Scientist: The target is dihydrodipicolinate reductase from Rhodobacterales, and the binder is a nanobody.

Target sequence: MFTTLRLGLAACLTAMLPAMAAAELAKLDSRSGFVTAVAGKTLAIPLYGIRLQVSGDGKIRGKAVGRPVKGDWTWQGGFFCRTLFWGEREFPYNCQRVDLGGDTIRFTSDRGAGRSADFDLR

Starting nanobody: DVQLVESGGGVVQPGGSLRLSCVASGYSVSSLDHGWYRQAPGKEREKVAHIIIFGMTNYADSAKGRFTISRDESKNTVYLQMNSLRPEDTAAYYCRASNYRTRAEYWGQGTLVTVSS

Modelled complex:
């Protein structure tokens, strides 16, 4: 390997790795912290056409994958617990761990043991 | 690594039904998005059906009401149930998996569907 190739690759990779590590998410522990994070924001996954609003009055509204979303949520024991409908399809009650960092909010189903979903906050 | 193998294609008369299977290996089907695409001779590849990791589905207008995408985690398989088939559904059908976070995508080799009288 020539020195020029190693230096170029190492410099680019090194500069990118610290920024990615600094993007780690931190658990949201309180209802008030959660509401502050989402109030007035759109939770989006643009590639899917998902745009949701989560309001402090316990409502979820928006659109996902071409259909309306509506739902209700509560904060219980450090978890976001919700039921929602996508069109007429019910997504049943599930309590989720919430993590926040930068402009990303992550919901992890089954109190943190299940699948995660990352939304952009806009 | 990630592999997708389609099967279930064949020759069927108009009005008939077929179920395509896409067996996944190297990952759980619930961890990636999946879609069925098709390409007829002389045409561009087009999306037919899509299912995201949350289980929400979307269909091309030409497939709505006739085709159903689903997945079975116990068999690590994604299905396309095709009913009321028409000659214009004749195409090579491809399974696609994608990761919405990394934008990585994976394709199977395809299975041929022919609808003819």
């Amino acid at each position: 390997m020539f020195t020029t190739l190693r230096l170029g690759l190492a410099a680019c990779l090194t500069a990118m790795l610290p920024a990615m590590a600094a993007a780690e998410l931190a658990k949201l522990d309180s209802r008030s912290g959660f509401v502050t994070a989402v109030a007035g924001k759109t939770l989006a996954i643009p590639l899917y056409g998902i745009r949701l609003q989560v309001s402090g009055d316990g409502k979820i509204r928006g659109k996902a994958v071409g259909r309306p979303v509506k739902g209700d949520w509560t904060w219980q024991g450090g978890f976001f617990c919700r039921t929602l409908f996508w069109g007429e399809r019910e997504f049943p009650y599930n309590c989720q761990r919430v993590d926040l960092g930068g402009d990303t909010i992550r919901f992890t189903s089954d109190r943190g043991a299940g699948r995660s979903a990352d939304f952009d906050l806009r | 690594d990630v592999q997708l193998v389609e099967s279930g294609g064949g020759v069927v008369q108009p009005g008939g039904s077929l179920r395509l299977s896409c067996v996944a290996s190297g990952y759980s089907v619930s961890s990636l998005d999946h879609g069925w695409y098709r390409q007829a001779p002389g045409k561009e590849r087009e999306k037919v059906a899509h299912i995201i990791i949350f289980g929400m589905t979307n269909y091309a207008d030409s497939a709505k009401g006739r085709f159903t995408i689903s997945r079975d985690e116990s068999k690590n398989t994604v299905y396309l149930q095709m009913n009321s088939l028409r000659p214009e559904d004749t195409a090579a059908y491809y399974c696609r998996a994608s990761n919405y976070r990394t934008r990585a995508e994976y394709w199977g080799q395809g299975t041929l569907v022919t609808v003819s009288s």

What does the binding site look like?

Colleague: The target's strands supply hydrophobic I45, I50, A64, W86, F91 and A117, along with S116, acidic D118 and basic R89, R106 and R115. Helical L47 and Y48 and loop residue V65 complete it. Numbering runs sequentially along each chain, with no antibody scheme. All structures and binding effects here are computed rather than measured, and may be mistaken.

Scientist: The starting design is our incumbent, the best so far. With F54P+Y100F, would the complex be more or less stable?

Colleague: Far less stable, by prediction. In the incumbent, CDR2's F54 rests against target I45, I50 and A117, and CDR3's Y100 against target I45 and Y48. The variant has no reliable placement. Proline removes an aromatic ring and constrains the backbone, while phenylalanine lacks tyrosine's hydroxyl; either could matter.

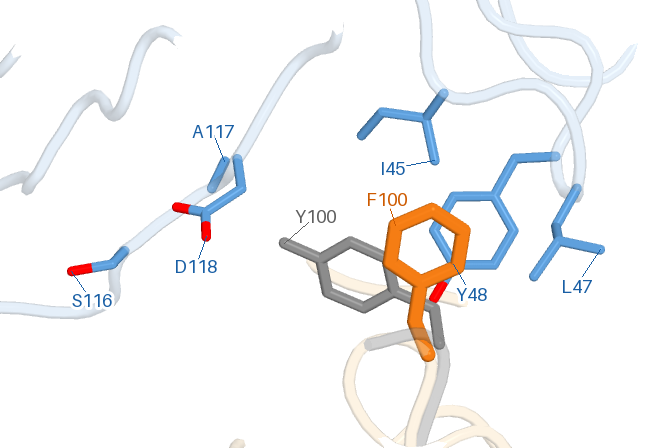
Y100F is overlaid on the earlier pose, with the old side chain gray, the new one orange, and target residues including I45, Y48 and D118 blue. Throughout, dashed lines are the polar contacts of just the one model drawn; only those that persist from model to model count as bonds in the text.

Scientist: Pick the word for binding with F54D+M56G: stronger or weaker?

Colleague: Much weaker, as modelled. CDR2's M56 normally nestles against target A64, V65, W86 and F91. Glycine removes that side chain, while aspartate brings charge to the greasy surroundings of binder F54. No dependable pose emerges, plausibly because both hydrophobic contacts suffer.

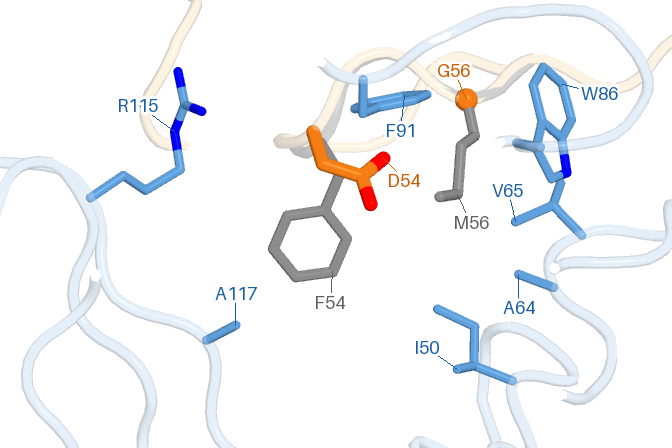
F54D+M56G is overlaid on the earlier pose near target I50, V65, W86 and F91.

Scientist: Is S30N+G55E bad news for binding?

Colleague: Yes, predicted binding is weaker. In CDR1, position 30 trades a backbone hydrogen bond to target R115 for packing against it. In CDR2, E55 keeps glycine's backbone bond to target R89 and adds a salt bridge to target R115. Binder Y100 also gains contact with target D118, so the contacts don't readily explain the decline.

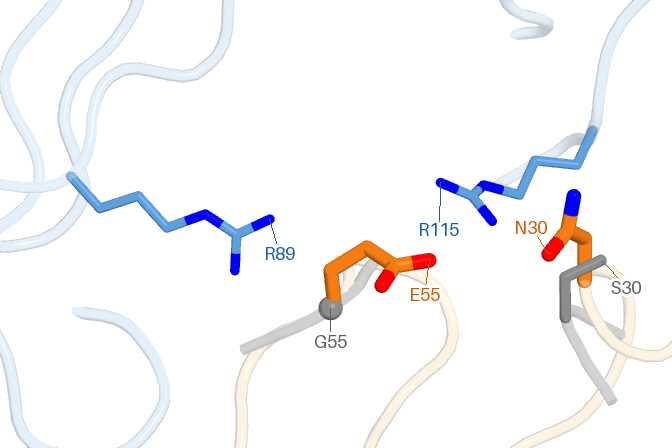
S30N+G55E is shown with target R89 and R115.

Scientist: Would I53Q+M56Y make the complex more or less stable?

Colleague: Much less stable in the prediction, with no trustworthy pose. CDR2's I53 lies against target R115 and makes a backbone hydrogen bond to it. Glutamine makes that position polar, and tyrosine may fit poorly where flexible M56 sits.

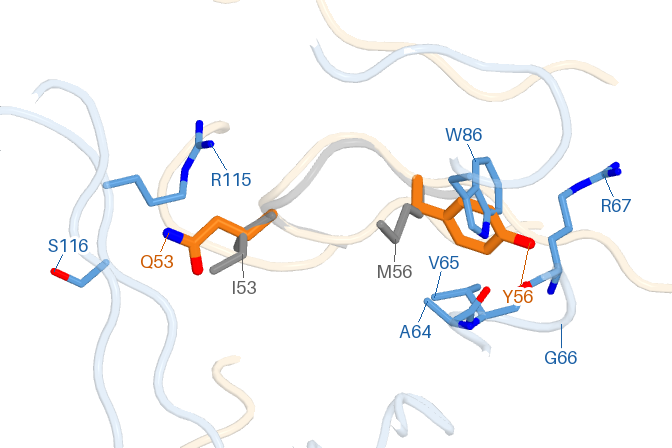
I53Q+M56Y is overlaid on the earlier pose beside target V65, W86 and R115.

Scientist: Stronger or weaker with G55Y+R103I?

Colleague: Weaker, as computed. Binder Y55 keeps the backbone bond to target R89, but its ring adds no contact. CDR3's position 103 stops touching target L47, and binder N58 leaves target V65. That uncompensated loss of packing may be the cost.

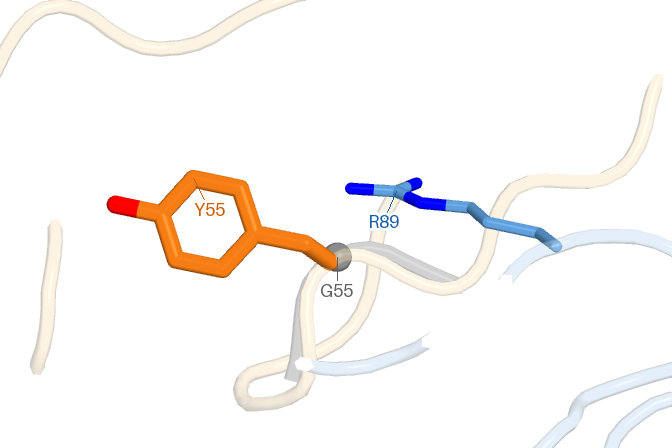
G55Y is shown beside target R89.

Scientist: If F54I+Y100G went in, would stability rise or fall?

Colleague: It is predicted to fall sharply. Both binder rings that touch target I45 disappear, and the variant cannot be placed with confidence. Isoleucine stays hydrophobic but changes shape, while glycine offers no side chain to target Y48.

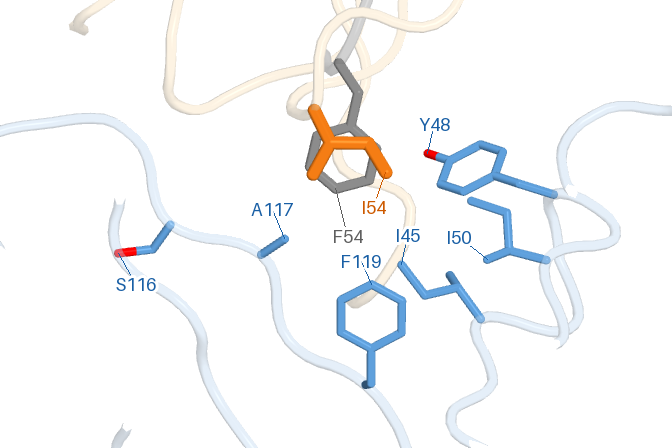
F54I is shown among target I45, Y48, I50 and A117.

Scientist: Does D33M+R101D spell trouble for binding?

Colleague: Yes, a large loss is expected. CDR1's D33 touches and hydrogen-bonds to target Y48, and CDR3's R101 forms a salt bridge with target D118. The variant's pose is uncertain. Methionine cannot reproduce that hydrogen bond, and aspartate could repel D118, even though it removes a positive charge near target R106.

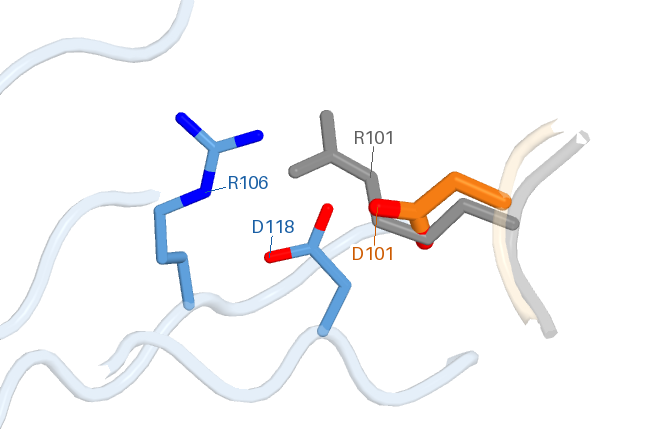
R101D is overlaid on the earlier pose with target R106 and D118.

Scientist: Is the complex more or less stable with I53F+F54L?

Colleague: More stable, by prediction, and this becomes the incumbent. Binder F53 keeps its backbone bond to target R115 and now lies against target Y48 and A117. L54 gives up the old ring's packing but gains a backbone bond to R115, while binder M56 loses target A64. Moving the ring one position along may suit this surface, though neither mutation can be credited alone.

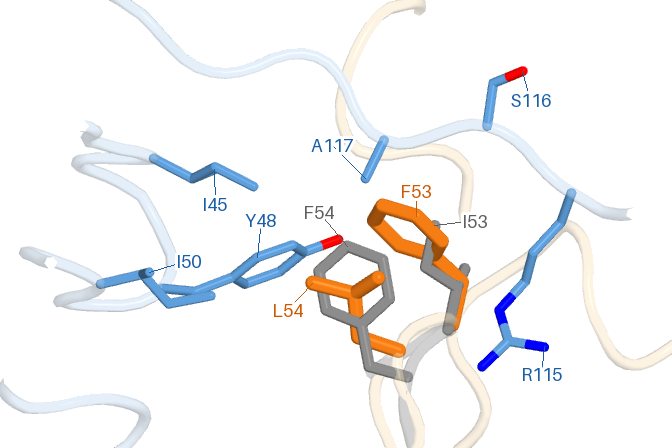
I53F+F54L is shown with target Y48, I50, R115 and A117.

Scientist: On that background, is binding stronger or weaker with M56L+R101N?

Colleague: Far weaker, as modelled, and no convincing pose appears. Branched leucine replaces methionine against target V65, W86 and F91, while neutral asparagine cannot maintain the salt bridge to target D118. Both could contribute.

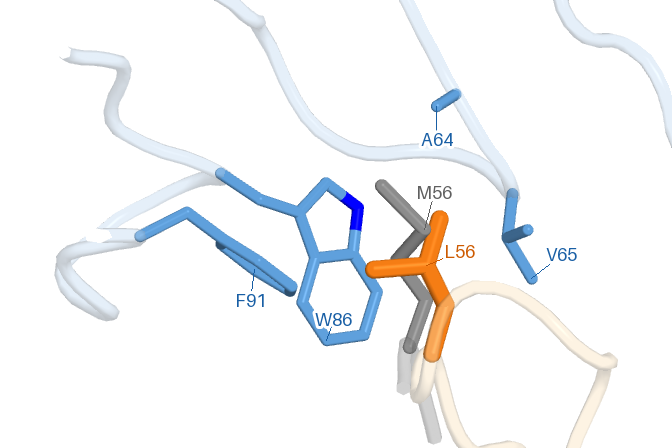
M56L is shown with target A64, V65, W86 and F91.

Scientist: Is M56V+Y100Q bad news?

Colleague: Yes, predicted binding drops steeply. The incumbent's Y100 covers target I45, L47 and Y48. Glutamine lacks its broad face and valine lacks methionine's reach, which may be why the variant finds no clear placement.

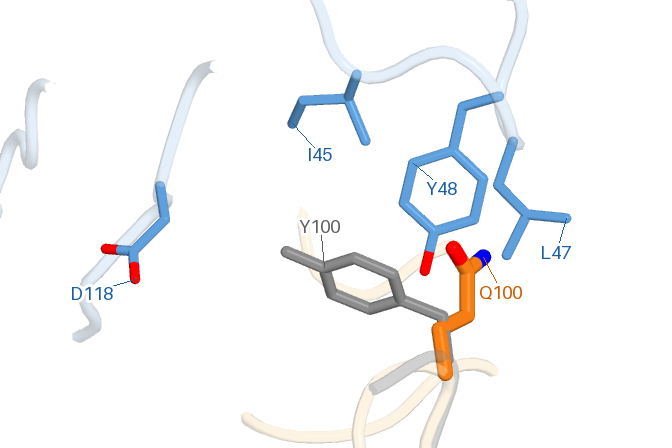
Y100Q is overlaid on the earlier pose near target I45, L47 and Y48.

Scientist: Would S28T+L32A leave the complex more or less stable?

Colleague: About equally stable in the prediction, so the incumbent stays. Neither CDR1 position contacts the target steadily, before or after. Binder Y100 loses target I45 at no evident cost.

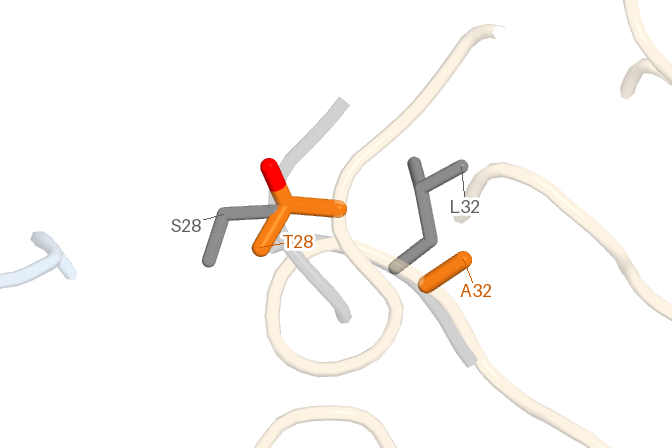
S28T+L32A is shown with no target residue near enough to draw.

Scientist: Which word fits S28T+N99Y: stronger or weaker?

Colleague: Neither; computed binding is about equal, and the mutations are not kept. Position 28 and CDR3's position 99 still have no lasting target contact, so the added ring apparently finds no partner.

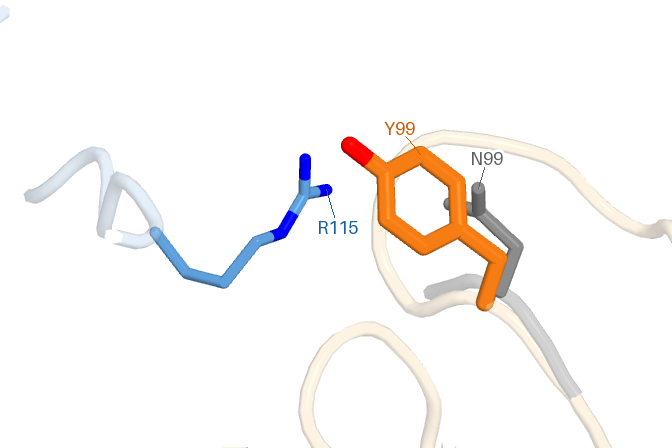
N99Y is shown near target R115, with the old binder overlaid on the new pose.

Scientist: Does L54Y+T57V hurt binding?

Colleague: Yes, severely, by prediction. Binder Y54 meets target A117 but loses the backbone bond to target R115. CDR2's position 57 still grazes target V65 and W86, though no longer R89. Binder S30 gains a backbone bond to R115 and M56 regains target A64, so the contacts leave the size of the drop unexplained.

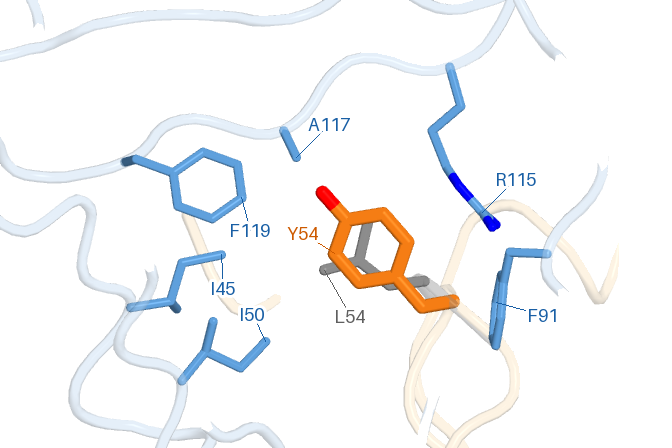
L54Y is shown among target I50, F91, R115 and A117.

Scientist: More or less stable with I52M+L54F?

Colleague: Less stable, as modelled. CDR2's position 52 keeps target Y48 and adds V65, while binder F54 reaches target Y48 and I50. Binder S30 bonds to target R115 and M56 touches target A64. However, binder positions 53 and 54 both lose their backbone bonds to R115, suggesting that the extra bulk shifts the loop.

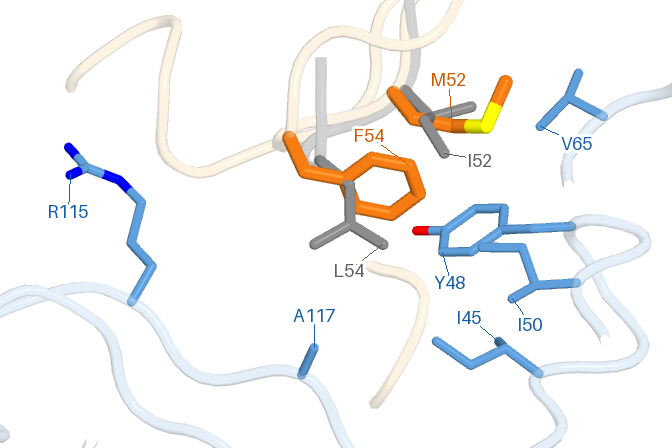
I52M+L54F is shown with target Y48, I50, V65 and R115.

Scientist: Is binding stronger or weaker with I52L+Y100W?

Colleague: It is expected to be much weaker, with no reliable pose. Both original binder residues lean on target Y48. The replacements keep similar chemistry, so altered branching or a larger ring may spoil the fit.

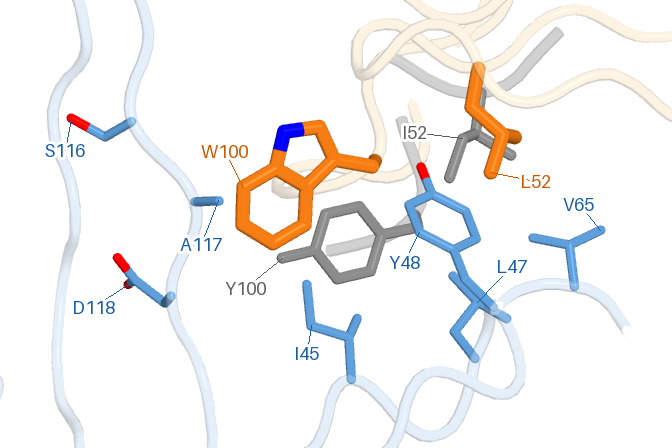
I52L+Y100W is shown near target I45, L47, Y48 and V65.

Scientist: Is I52T+N58I bad news for the interaction?

Colleague: Yes, computed binding is far weaker. Yet binder T52 still meets target Y48, CDR2's position 58 goes from brushing target V65 to resting on it, and M56 regains target A64. The contacts offer no clear explanation.

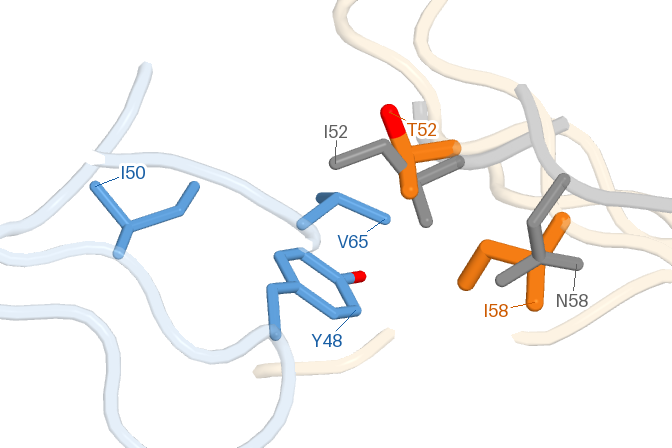
I52T+N58I is shown with target Y48, I50 and V65.

Scientist: Would S30Y+L54D raise or lower the complex's stability?

Colleague: Lower it greatly, by prediction. In the incumbent, S30 only skims target R115, while L54 makes a backbone bond to it. The variant's placement is unresolved. Aspartate may be costly beside the target's hydrophobic patch, though the tyrosine's share is unknown.

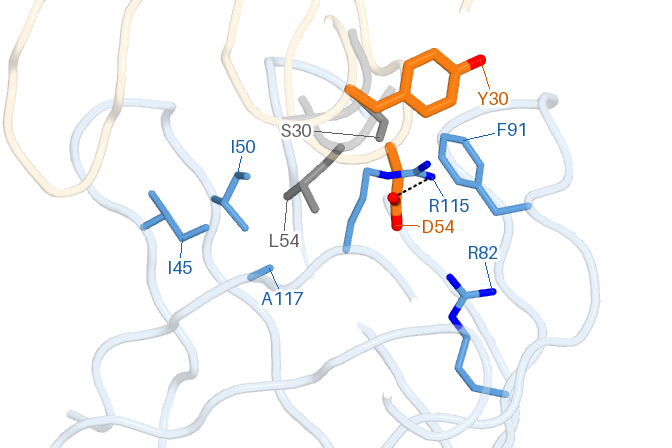
S30Y+L54D is shown with target I45, I50, F91 and R115.

Scientist: Stronger or weaker for L54V+M56L?

Colleague: Much weaker, as modelled. Binder V54 loses the backbone bond and only grazes target F91 and R115, while L56 retains target V65, W86 and F91. Valine's branching near the backbone may disturb the loop, but leucine could also fit those same neighbours less well.

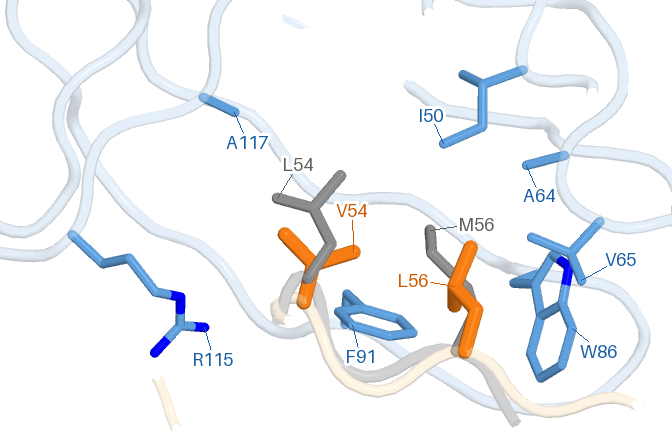
L54V+M56L is shown with target V65, W86, F91 and R115.

Scientist: Is L32A+S98I bad news for binding?

Colleague: No, it's good news: predicted binding improves, and this becomes the incumbent. Neither position 32 nor CDR3's 98 steadily touches the target, before or after. Binder R103 gains a hydrogen bond to target Y48, while Y100 loses target I45, suggesting an indirect effect on loop shape. L32A changes little alongside S28T, which points to S98I or the combination.

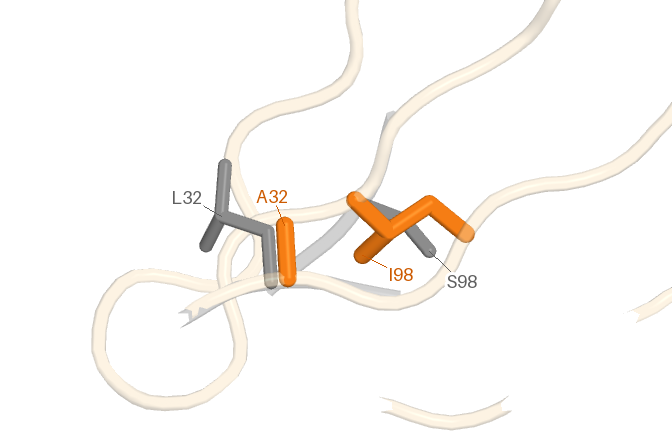
L32A+S98I is shown with no target residue close enough to draw.

Scientist: Which design is best overall?

Colleague: The one carrying L32A+I53F+F54L+S98I. It is predicted to bind far better than the start, with a confidently modelled interface.

Final sequence: DVQLVESGGGVVQPGGSLRLSCVASGYSVSSADHGWYRQAPGKEREKVAHIIFLGMTNYADSAKGRFTISRDESKNTVYLQMNSLRPEDTAAYYCRAINYRTRAEYWGQGTLVTVSS

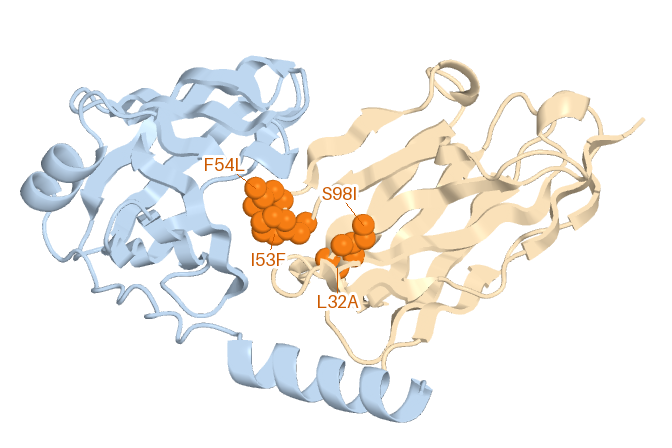
The whole final complex shows the target in pale blue, the binder in pale orange, and side chains that differ from the start as orange spheres.

Scientist: What does this target want from a binder?

Colleague: The predictions favor surrounding target Y48 with hydrophobic I52, aromatic F53 and Y100, and hydrogen bonds from D33 and R103. Both rings also cover target A117, and Y100 bonds to the backbone of target D118. They favor flexible M56 against target V65, W86 and F91, and positive R101 opposite D118. Small binder residues S30 and G55 supply hydrogen bonds to target R115 and R89, respectively. Leucine at 54 works alongside F53, and the A32 and I98 pair appears to help without steady target contact.

They disfavor variants that replace binder I52, M56, Y100 or R101, and at the first three even similar side chains fare poorly. The same goes for variants with aspartate, proline or β-branched residues at 54, or another ring there beside F53. Those warnings all come from paired mutations, so individual blame is uncertain. Avoid chasing extra contacts for their own sake: a new salt bridge or more packing can accompany weaker predicted binding.